Recognizing a strand-rich site with a nanobody

A protein surface built mostly from β-strands poses a double problem: its exposed backbone needs well-aligned hydrogen-bond partners, while its side chains need a complementary shape. Here the target is a beta-ketoacyl synthase N-terminal domain-containing protein from a Rickettsiales bacterium, and the binder is a nanobody that approaches with its CDR2 and CDR3 loops.

Target sequence: MGRIVYGALSGVSISSDATQDIWNLLAGTNKRISLHGWELTSAAVAAALCSVSLQRVTTAGTGGSAVTEQASDEDSGTIDSSMVTDVETPGTPDGVLMGYQWEQLGPVGHIWTPEMRPKSVDSQGFALVCNTAIAMTVSGWVCWEEH

Starting nanobody: QVQLVESGGGLVQAGGSLRLSCAVSGRIFKNDAIGWFRQAPGKEREFVATILWEGELPLYADSVKGRFTISRDTAKNMVFLQMNSLKIEDTALYYCAVMVSEKSMIMVDEDYYNYWGQGTQVTVSS

Predicted complex (target, then binder):
Amino acid sequence: MGRIVYGALSGVSISSDATQDIWNLLAGTNKRISLHGWELTSAAVAAALCSVSLQRVTTAGTGGSAVTEQASDEDSGTIDSSMVTDVETPGTPDGVLMGYQWEQLGPVGHIWTPEMRPKSVDSQGFALVCNTAIAMTVSGWVCWEEH
Amino acid sequence: QVQLVESGGGLVQAGGSLRLSCAVSGRIFKNDAIGWFRQAPGKEREFVATILWEGELPLYADSVKGRFTISRDTAKNMVFLQMNSLKIEDTALYYCAVMVSEKSMIMVDEDYYNYWGQGTQVTVSS
């Protein structure tokens, strides 16, 4: 099995009325990743209409903040994949995988069974994308496997 | 337990419009997703558009976004696909499908969909 990796985001600001990448996750050069799960929570105090979608991307967006990724096994070696949050220019989309209608007062997310896990192609990855009626601050995690 | 019957397919010129309908028999719950897939000859079946039965935010494939509009009428147990600005590559057998879910989520992977109709043919000519 490959290396299991976690990325976390804490207090990422999302502007209202714009489509925005919450995070981008890319495999390392000539490597693939598979998603195990993700979750978001928000600091919202009132429900508002929010769409959240998971999309494939061929390249990461620009202007984001790097996440310090953590392997589930500290002895598993060097992490090759990268996660960024607070992306300013969206990643290049390559197909939608899932969507949610999220009312922000509770968490949103998904954990796949092993056979259903989305897999990237080489050097590519995923983005979590949102559009929200009110500005909000989100926190959460992503778990993936490097191959 | 759930049966789906598509209608409204046919032959249309490129740039034209068609409206597909899906009649639903059986019980559909508020978090269930219902929508459309299509299969062109020699290709795998692909996601087109899906909406939550009692939701407001549909999900569209990138190839149809801005041209196709999904809607539903819960009182009549009907789902519709308005297809505008049709292209030759939209030629396919169009299926109605339902995903049973306890969450307000839509999946693109057809393996999540529990019930399927027989399909209605859409042919776009130049």
């Amino acid at each position: 099995m490959g290396r299991i990796v976690y990325g976390a985001l804490s207090g990422v600001s999302i502007s209202s009325d714009a489509t925005q990448d919450i995070w981008n996750l890319l495999a390392g050069t000539n490597k693939r990743i598979s998603l195990h799960g993700w979750e978001l929570t928000s600091a919202a105090v009132a429900a508002a209409l929010c769409s959240v979608s998971l999309q494939r991307v061929t390249t990461a967006g620009t202007g984001g903040s790097a996440v310090t990724e953590q392997a589930s096994d500290e002895d598993s070696g060097t992490i090759d994949s990268s996660m960024v949050t607070d992306v300013e220019t969206p990643g290049t989309p390559d197909g939608v995988l899932m969507g949610y209608q999220w009312e922000q007062l509770g968490p949103v997310g998904h954990i796949w069974t092993p056979e259903m896990r989305p897999k990237s192609v080489d050097s590519q990855g995923f983005a979590l994308v949102c559009n929200t009626a009110i500005a909000m601050t989100v926190s959460g995690w992503v778990c993936w496997e490097e191959h | 337990q759930v049966q789906l019957v598509e209608s409204g397919g046919g032959l249309v010129q490129a740039g034209g419009s068609l409206r597909l309908s899906c009649a639903v028999s059986g019980r559909i719950f508020k978090n269930d997703a219902i929508g459309w897939f299509r299969q062109a000859p020699g290709k795998e079946r692909e996601f087109v558009a899906t909406i939550l039965w009692e939701g407001e935010l549909p999900l569209y494939a990138d190839s149809v976004k801005g041209r196709f509009t999904i809607s539903r009428d819960t009182a009549k147990n009907m789902v519709f696909l308005q297809m505008n600005s049709l292209k030759i590559e939209d030629t396919a057998l169009y299926y109605c499908a339902v995903m049973v879910s306890e969450k307000s989520m839509i999946m693109v992977d057809e393996d999540y969909y529990n019930y399927w109709g027989q399909g209605t043919q859409v042919t776009v000519s130049s």

Structures and binding effects alike come from a prediction model, so they are plausible estimates and have not been measured. Residues are numbered sequentially along each chain, without an antibody numbering scheme. Each step makes substitutions in the working design, the best nanobody so far, and is compared with it.

1. L59F, V108Y and D109L together make predicted affinity fall sharply. In the starting design, L59 of CDR2 rests on target V96, M98 and G99, while V108 of CDR3 covers V96 and L97 and pairs with the L97 backbone. D109 only grazes target M116. The variant has no reliable pose; the new rings may crowd the strand, though no single substitution can be blamed.

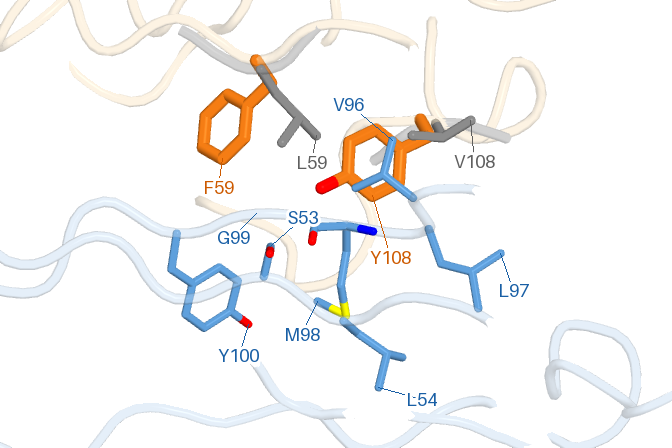
L59F and V108Y overlaid on the earlier pose near target V96 to G99, with old side chains gray, new ones orange and target residues blue. Here and below, any dashes link polar atoms that lie close in one sampled model; only those that persist from model to model count as bonds in the text.

2. E56D, in CDR2, leaves predicted affinity essentially unchanged. Both residues make a backbone hydrogen bond with target Q101, which plausibly explains why shortening the side chain matters little. E56 stays.

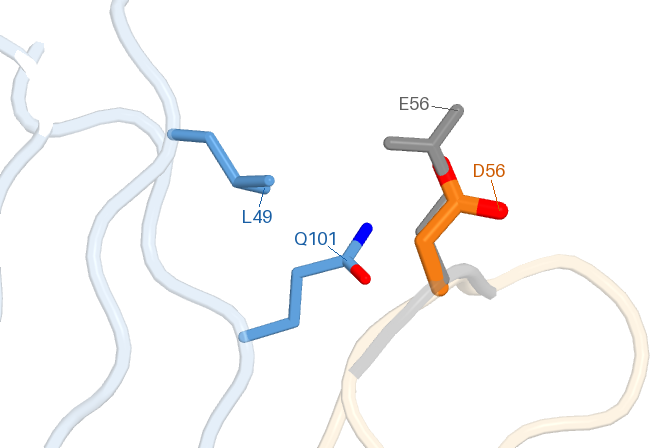
E56D beside target L49 and Q101.

3. L52Y with I106V brings a large predicted loss. Binder L52, in CDR2, lightly brushes target Q101, and I106, in CDR3, pairs backbone to backbone with G99. Valine could keep that bond, so the bulky tyrosine is a suspect, but the model settles on no dependable arrangement to check.

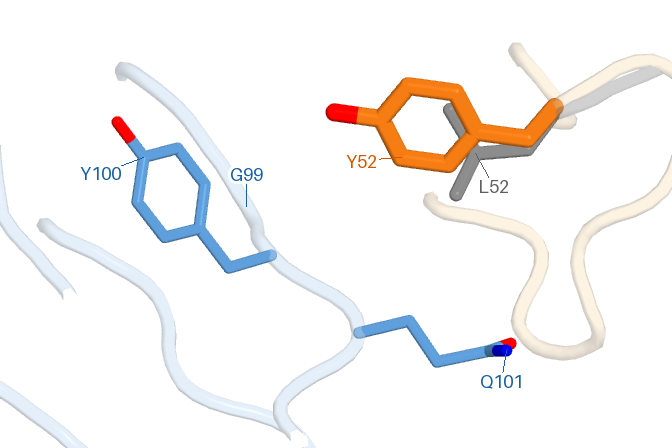
L52Y overlaid on the earlier pose near target G99, Y100 and Q101.

4. L57S makes the modelled interaction much weaker. This CDR2 leucine lies against target L49, S51 and Q101 and has a backbone hydrogen bond with Q101. With serine, the docking becomes uncertain, suggesting that the site needs the leucine's nonpolar bulk.

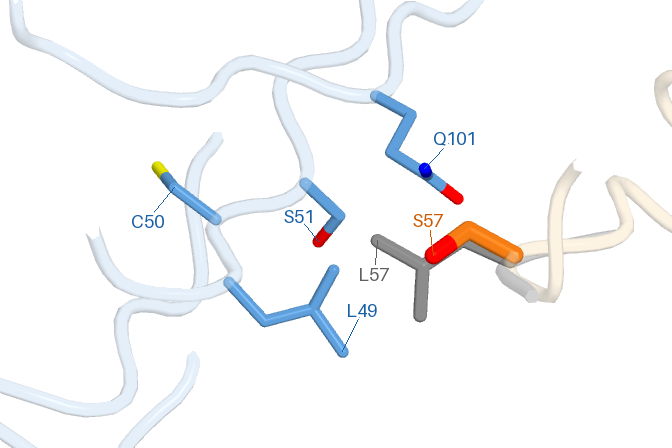
L57S overlaid on the earlier pose near target L49, S51 and Q101.

5. K103E, S104D and D111F, all in CDR3, come out ahead in the prediction. Binder K103 bonded to the backbone of target G109; E103 hydrogen-bonds to target Y100 instead. D104 retains the backbone pairing with Q101 and also leans on that residue. F111 packs against target M116, which the aspartate scarcely reached, and binder M105 gains contact with M98. An aromatic ring suits methionine's polarizable side chain, but the credit cannot be divided. All three enter the working design.

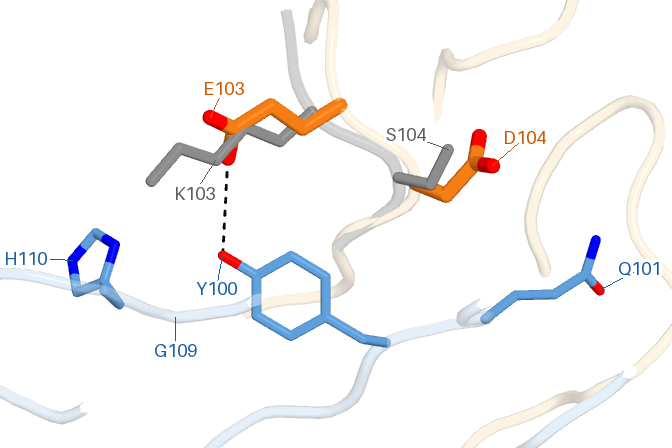
S104D and K103E near target Y100, Q101, G109 and H110.

6. E56Q and M105T cause a steep drop in predicted affinity, leaving no credible pose. E56 by now touches target L49 as well as bonding to Q101, and M105 of CDR3 spans target M98, Y100 and H110. Short, branched threonine probably cannot match that reach, although the glutamine may contribute to the loss.

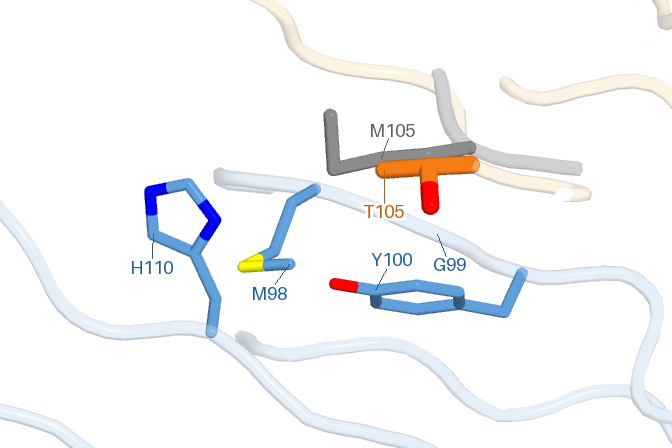
M105T near target M98, Y100 and H110.

7. L57H, M105H and V108A finish far behind in the prediction. The original side chains cover target L49, S51 and Q101; M98, Y100 and H110; and V96 and L97, respectively. No convincing complex emerges, perhaps because polar rings and a small alanine replace this nonpolar cover poorly.

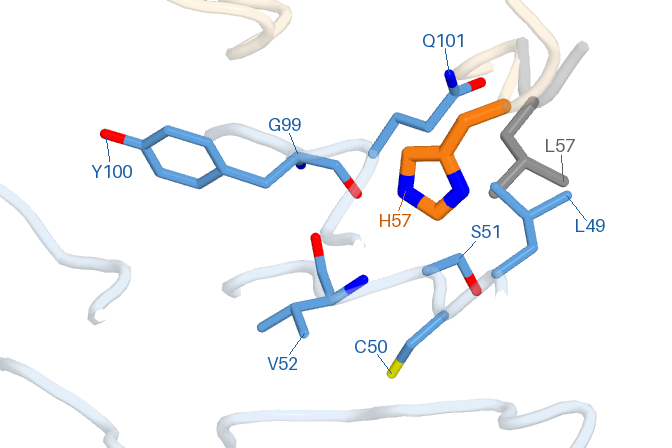
L57H overlaid on the earlier pose near target L49, S51 and Q101.

8. M107S, in CDR3, produces a large predicted loss by itself. The methionine lies against target M98 and H110, and the serine variant cannot be placed with confidence. A long, flexible nonpolar side chain seems to fill space that serine leaves open.

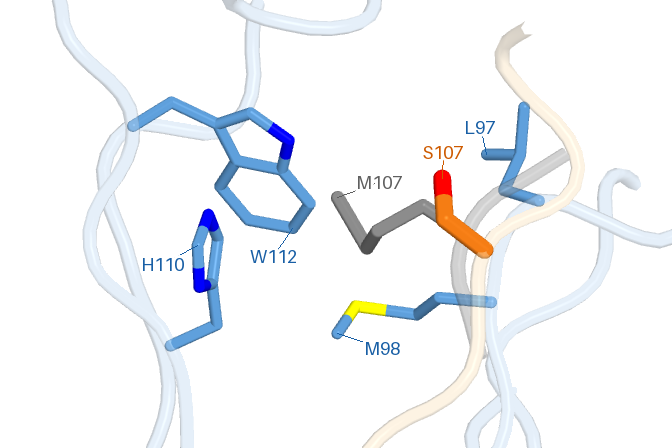
M107S overlaid on the earlier pose near target M98 and H110.

9. With L59Y, E103S and Y112L, the modelled interaction gets far weaker and its geometry unclear. The substitutions alter the leucine over target V96, M98 and G99, the glutamate bonded to Y100, and the CDR3 tyrosine against M116. A ring at 59 again accompanies a loss, though never in isolation.

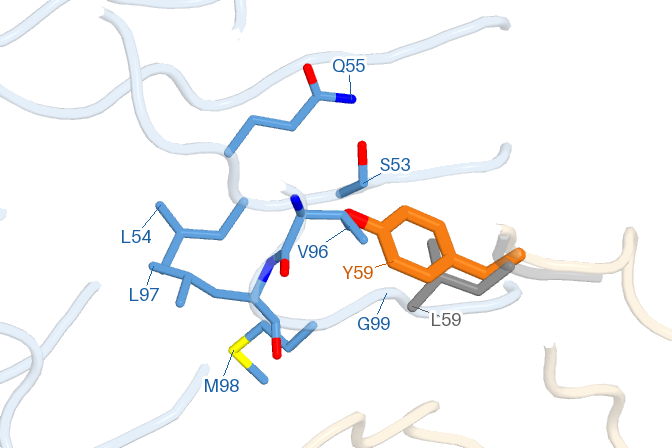
L59Y overlaid on the earlier pose near target V96, M98 and G99.

10. P58I, in CDR2, raises predicted affinity. Neither residue touches the target consistently, but neighboring L57 shifts its packing from target S51 and Q101 to G99 and Y100, and binder E103 now also rests against Y100. Removing proline's backbone constraint may let the loop settle differently. I58 is carried forward.

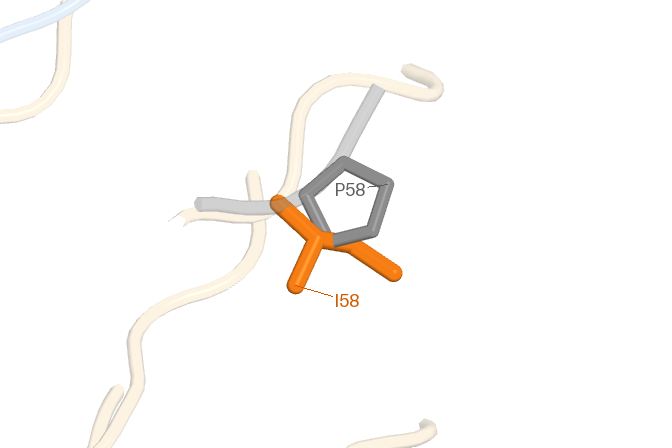
P58I, with no target residue close enough to be drawn.

11. E56F with F111Y yields a predicted gain. F56 keeps the backbone hydrogen bond with target Q101 and lays its side chain against L49, C50 and Q101, while Y111 meets M116 as phenylalanine did. The added nonpolar cover at 56 is the likelier cause, but it is not tested alone. Both join the working design.

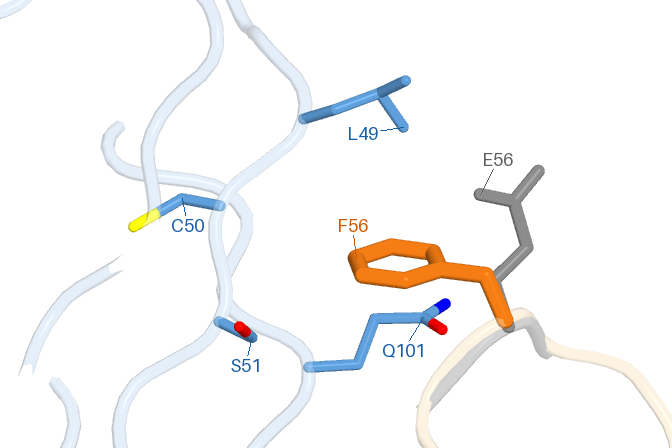
E56F near target L49, C50 and Q101.

12. F56H and L59I send predicted affinity sharply down, with no trustworthy pose. Histidine brings polarity to the contact with target L49, C50 and Q101, while isoleucine moves a branch closer to the backbone over V96, M98 and G99. Since acidic residues are tolerated at 56, polarity alone is an unlikely explanation; the shape at 59 may matter.

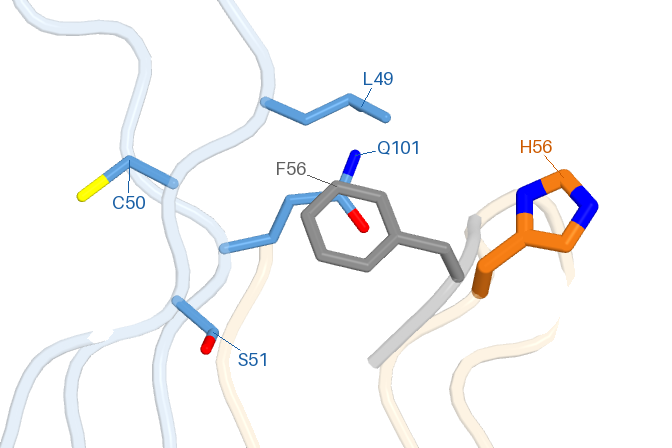
F56H near target L49, C50 and Q101.

13. D104S, M107T and Y111A come out far behind in the prediction. S104 keeps the backbone pairing with target Q101 but loses the packing. T107 still touches M98 and bonds to the L97 backbone, yet gives up H110, and A111 hardly reaches M116. In CDR2, F56 loses target C50, and L57 loses G99 and its bond with Q101. New contacts from binder M105, I106 and Y112 apparently cannot compensate for the smaller side chains.

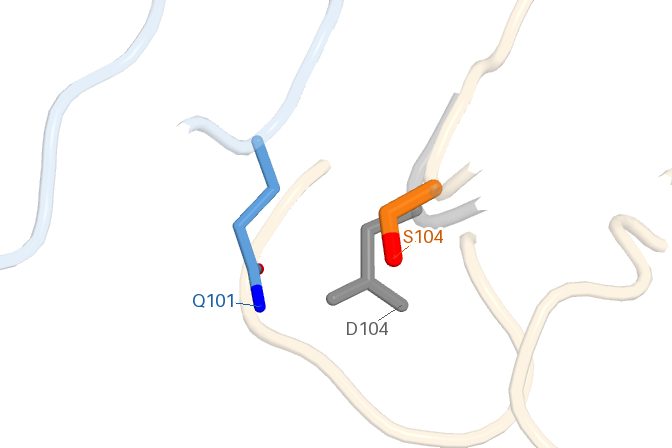
D104S beside target Q101.

14. E103G, M107L and Y112K weaken the modelled interaction greatly, and the binding mode is unresolved. Glycine cannot supply the side-chain bond to target Y100, leucine is shorter than the methionine on M98 and H110, and lysine replaces the ring on M116 with a charge. Any of these could be responsible.

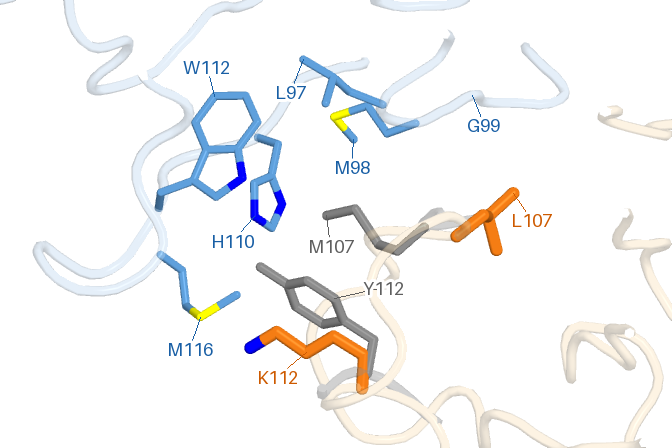
M107L and Y112K overlaid on the earlier pose near target M98, H110 and M116.

15. For L57A, D109Y and Y111S, the predicted loss is large. L57 covers target G99, Y100 and Q101, while binder D109 and Y111 both now contact M116. Without a dependable pose the causes stay entangled, though trimming L57 echoes step 4.

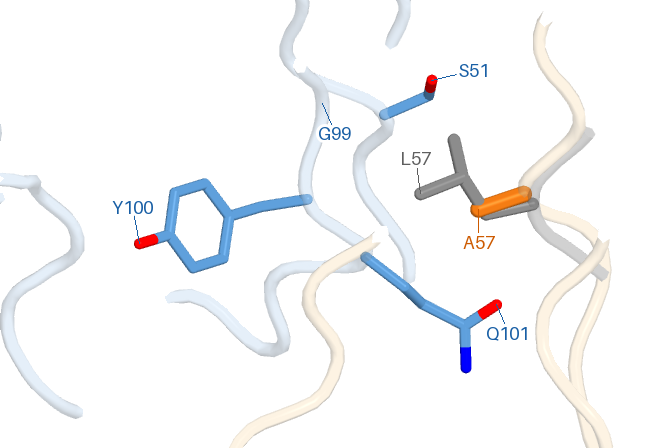
L57A near target G99, Y100 and Q101.

16. Y112T lowers predicted affinity. Binder Y112 rests on target M116, whereas threonine makes no lasting contact. Y111 also loses M116, and E103 loses its hydrogen bond to Y100, so the tyrosine may help hold CDR3 in position. Y112 stays.

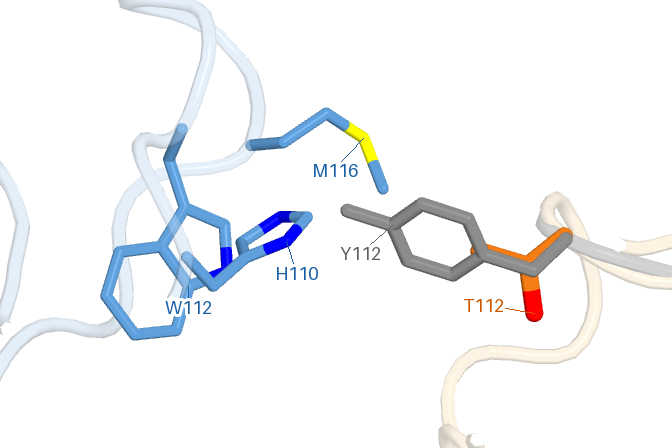
Y112T near target H110, W112 and M116.

The best design overall is that of step 11, which carries E56F, P58I, K103E, S104D and D111Y. Its predicted affinity is far above that of the start, and its interface is modelled with confidence.

Final nanobody: QVQLVESGGGLVQAGGSLRLSCAVSGRIFKNDAIGWFRQAPGKEREFVATILWEGFLILYADSVKGRFTISRDTAKNMVFLQMNSLKIEDTALYYCAVMVSEEDMIMVDEYYYNYWGQGTQVTVSS

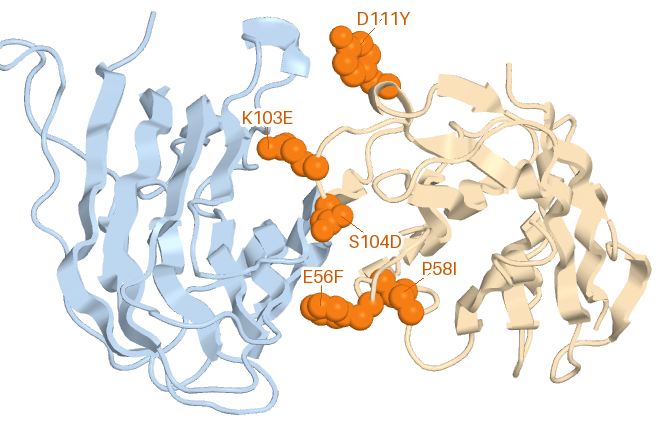
The final complex, with the target pale blue, the binder pale orange and side chains that differ from the start as orange spheres.

The predictions favor a binder that pairs its backbone with the target strand, through positions 104, 106 and 108 against Q101, G99 and L97, and surrounds that pairing with nonpolar side chains. The clearest side-chain preferences, each tested alone, are leucine at 57 near target Y100, methionine at 107 on M98 and H110, tyrosine at 112 on the helical M116, and isoleucine over proline at 58. Combined substitutions give more tentative support to aromatic rings at 56 and 111, glutamate at 103, aspartate at 104, and keeping L59, M105 and V108. The predictions argue against small polar replacements at 57, 107 and 112 and, less certainly, against added bulk or altered branching at 59.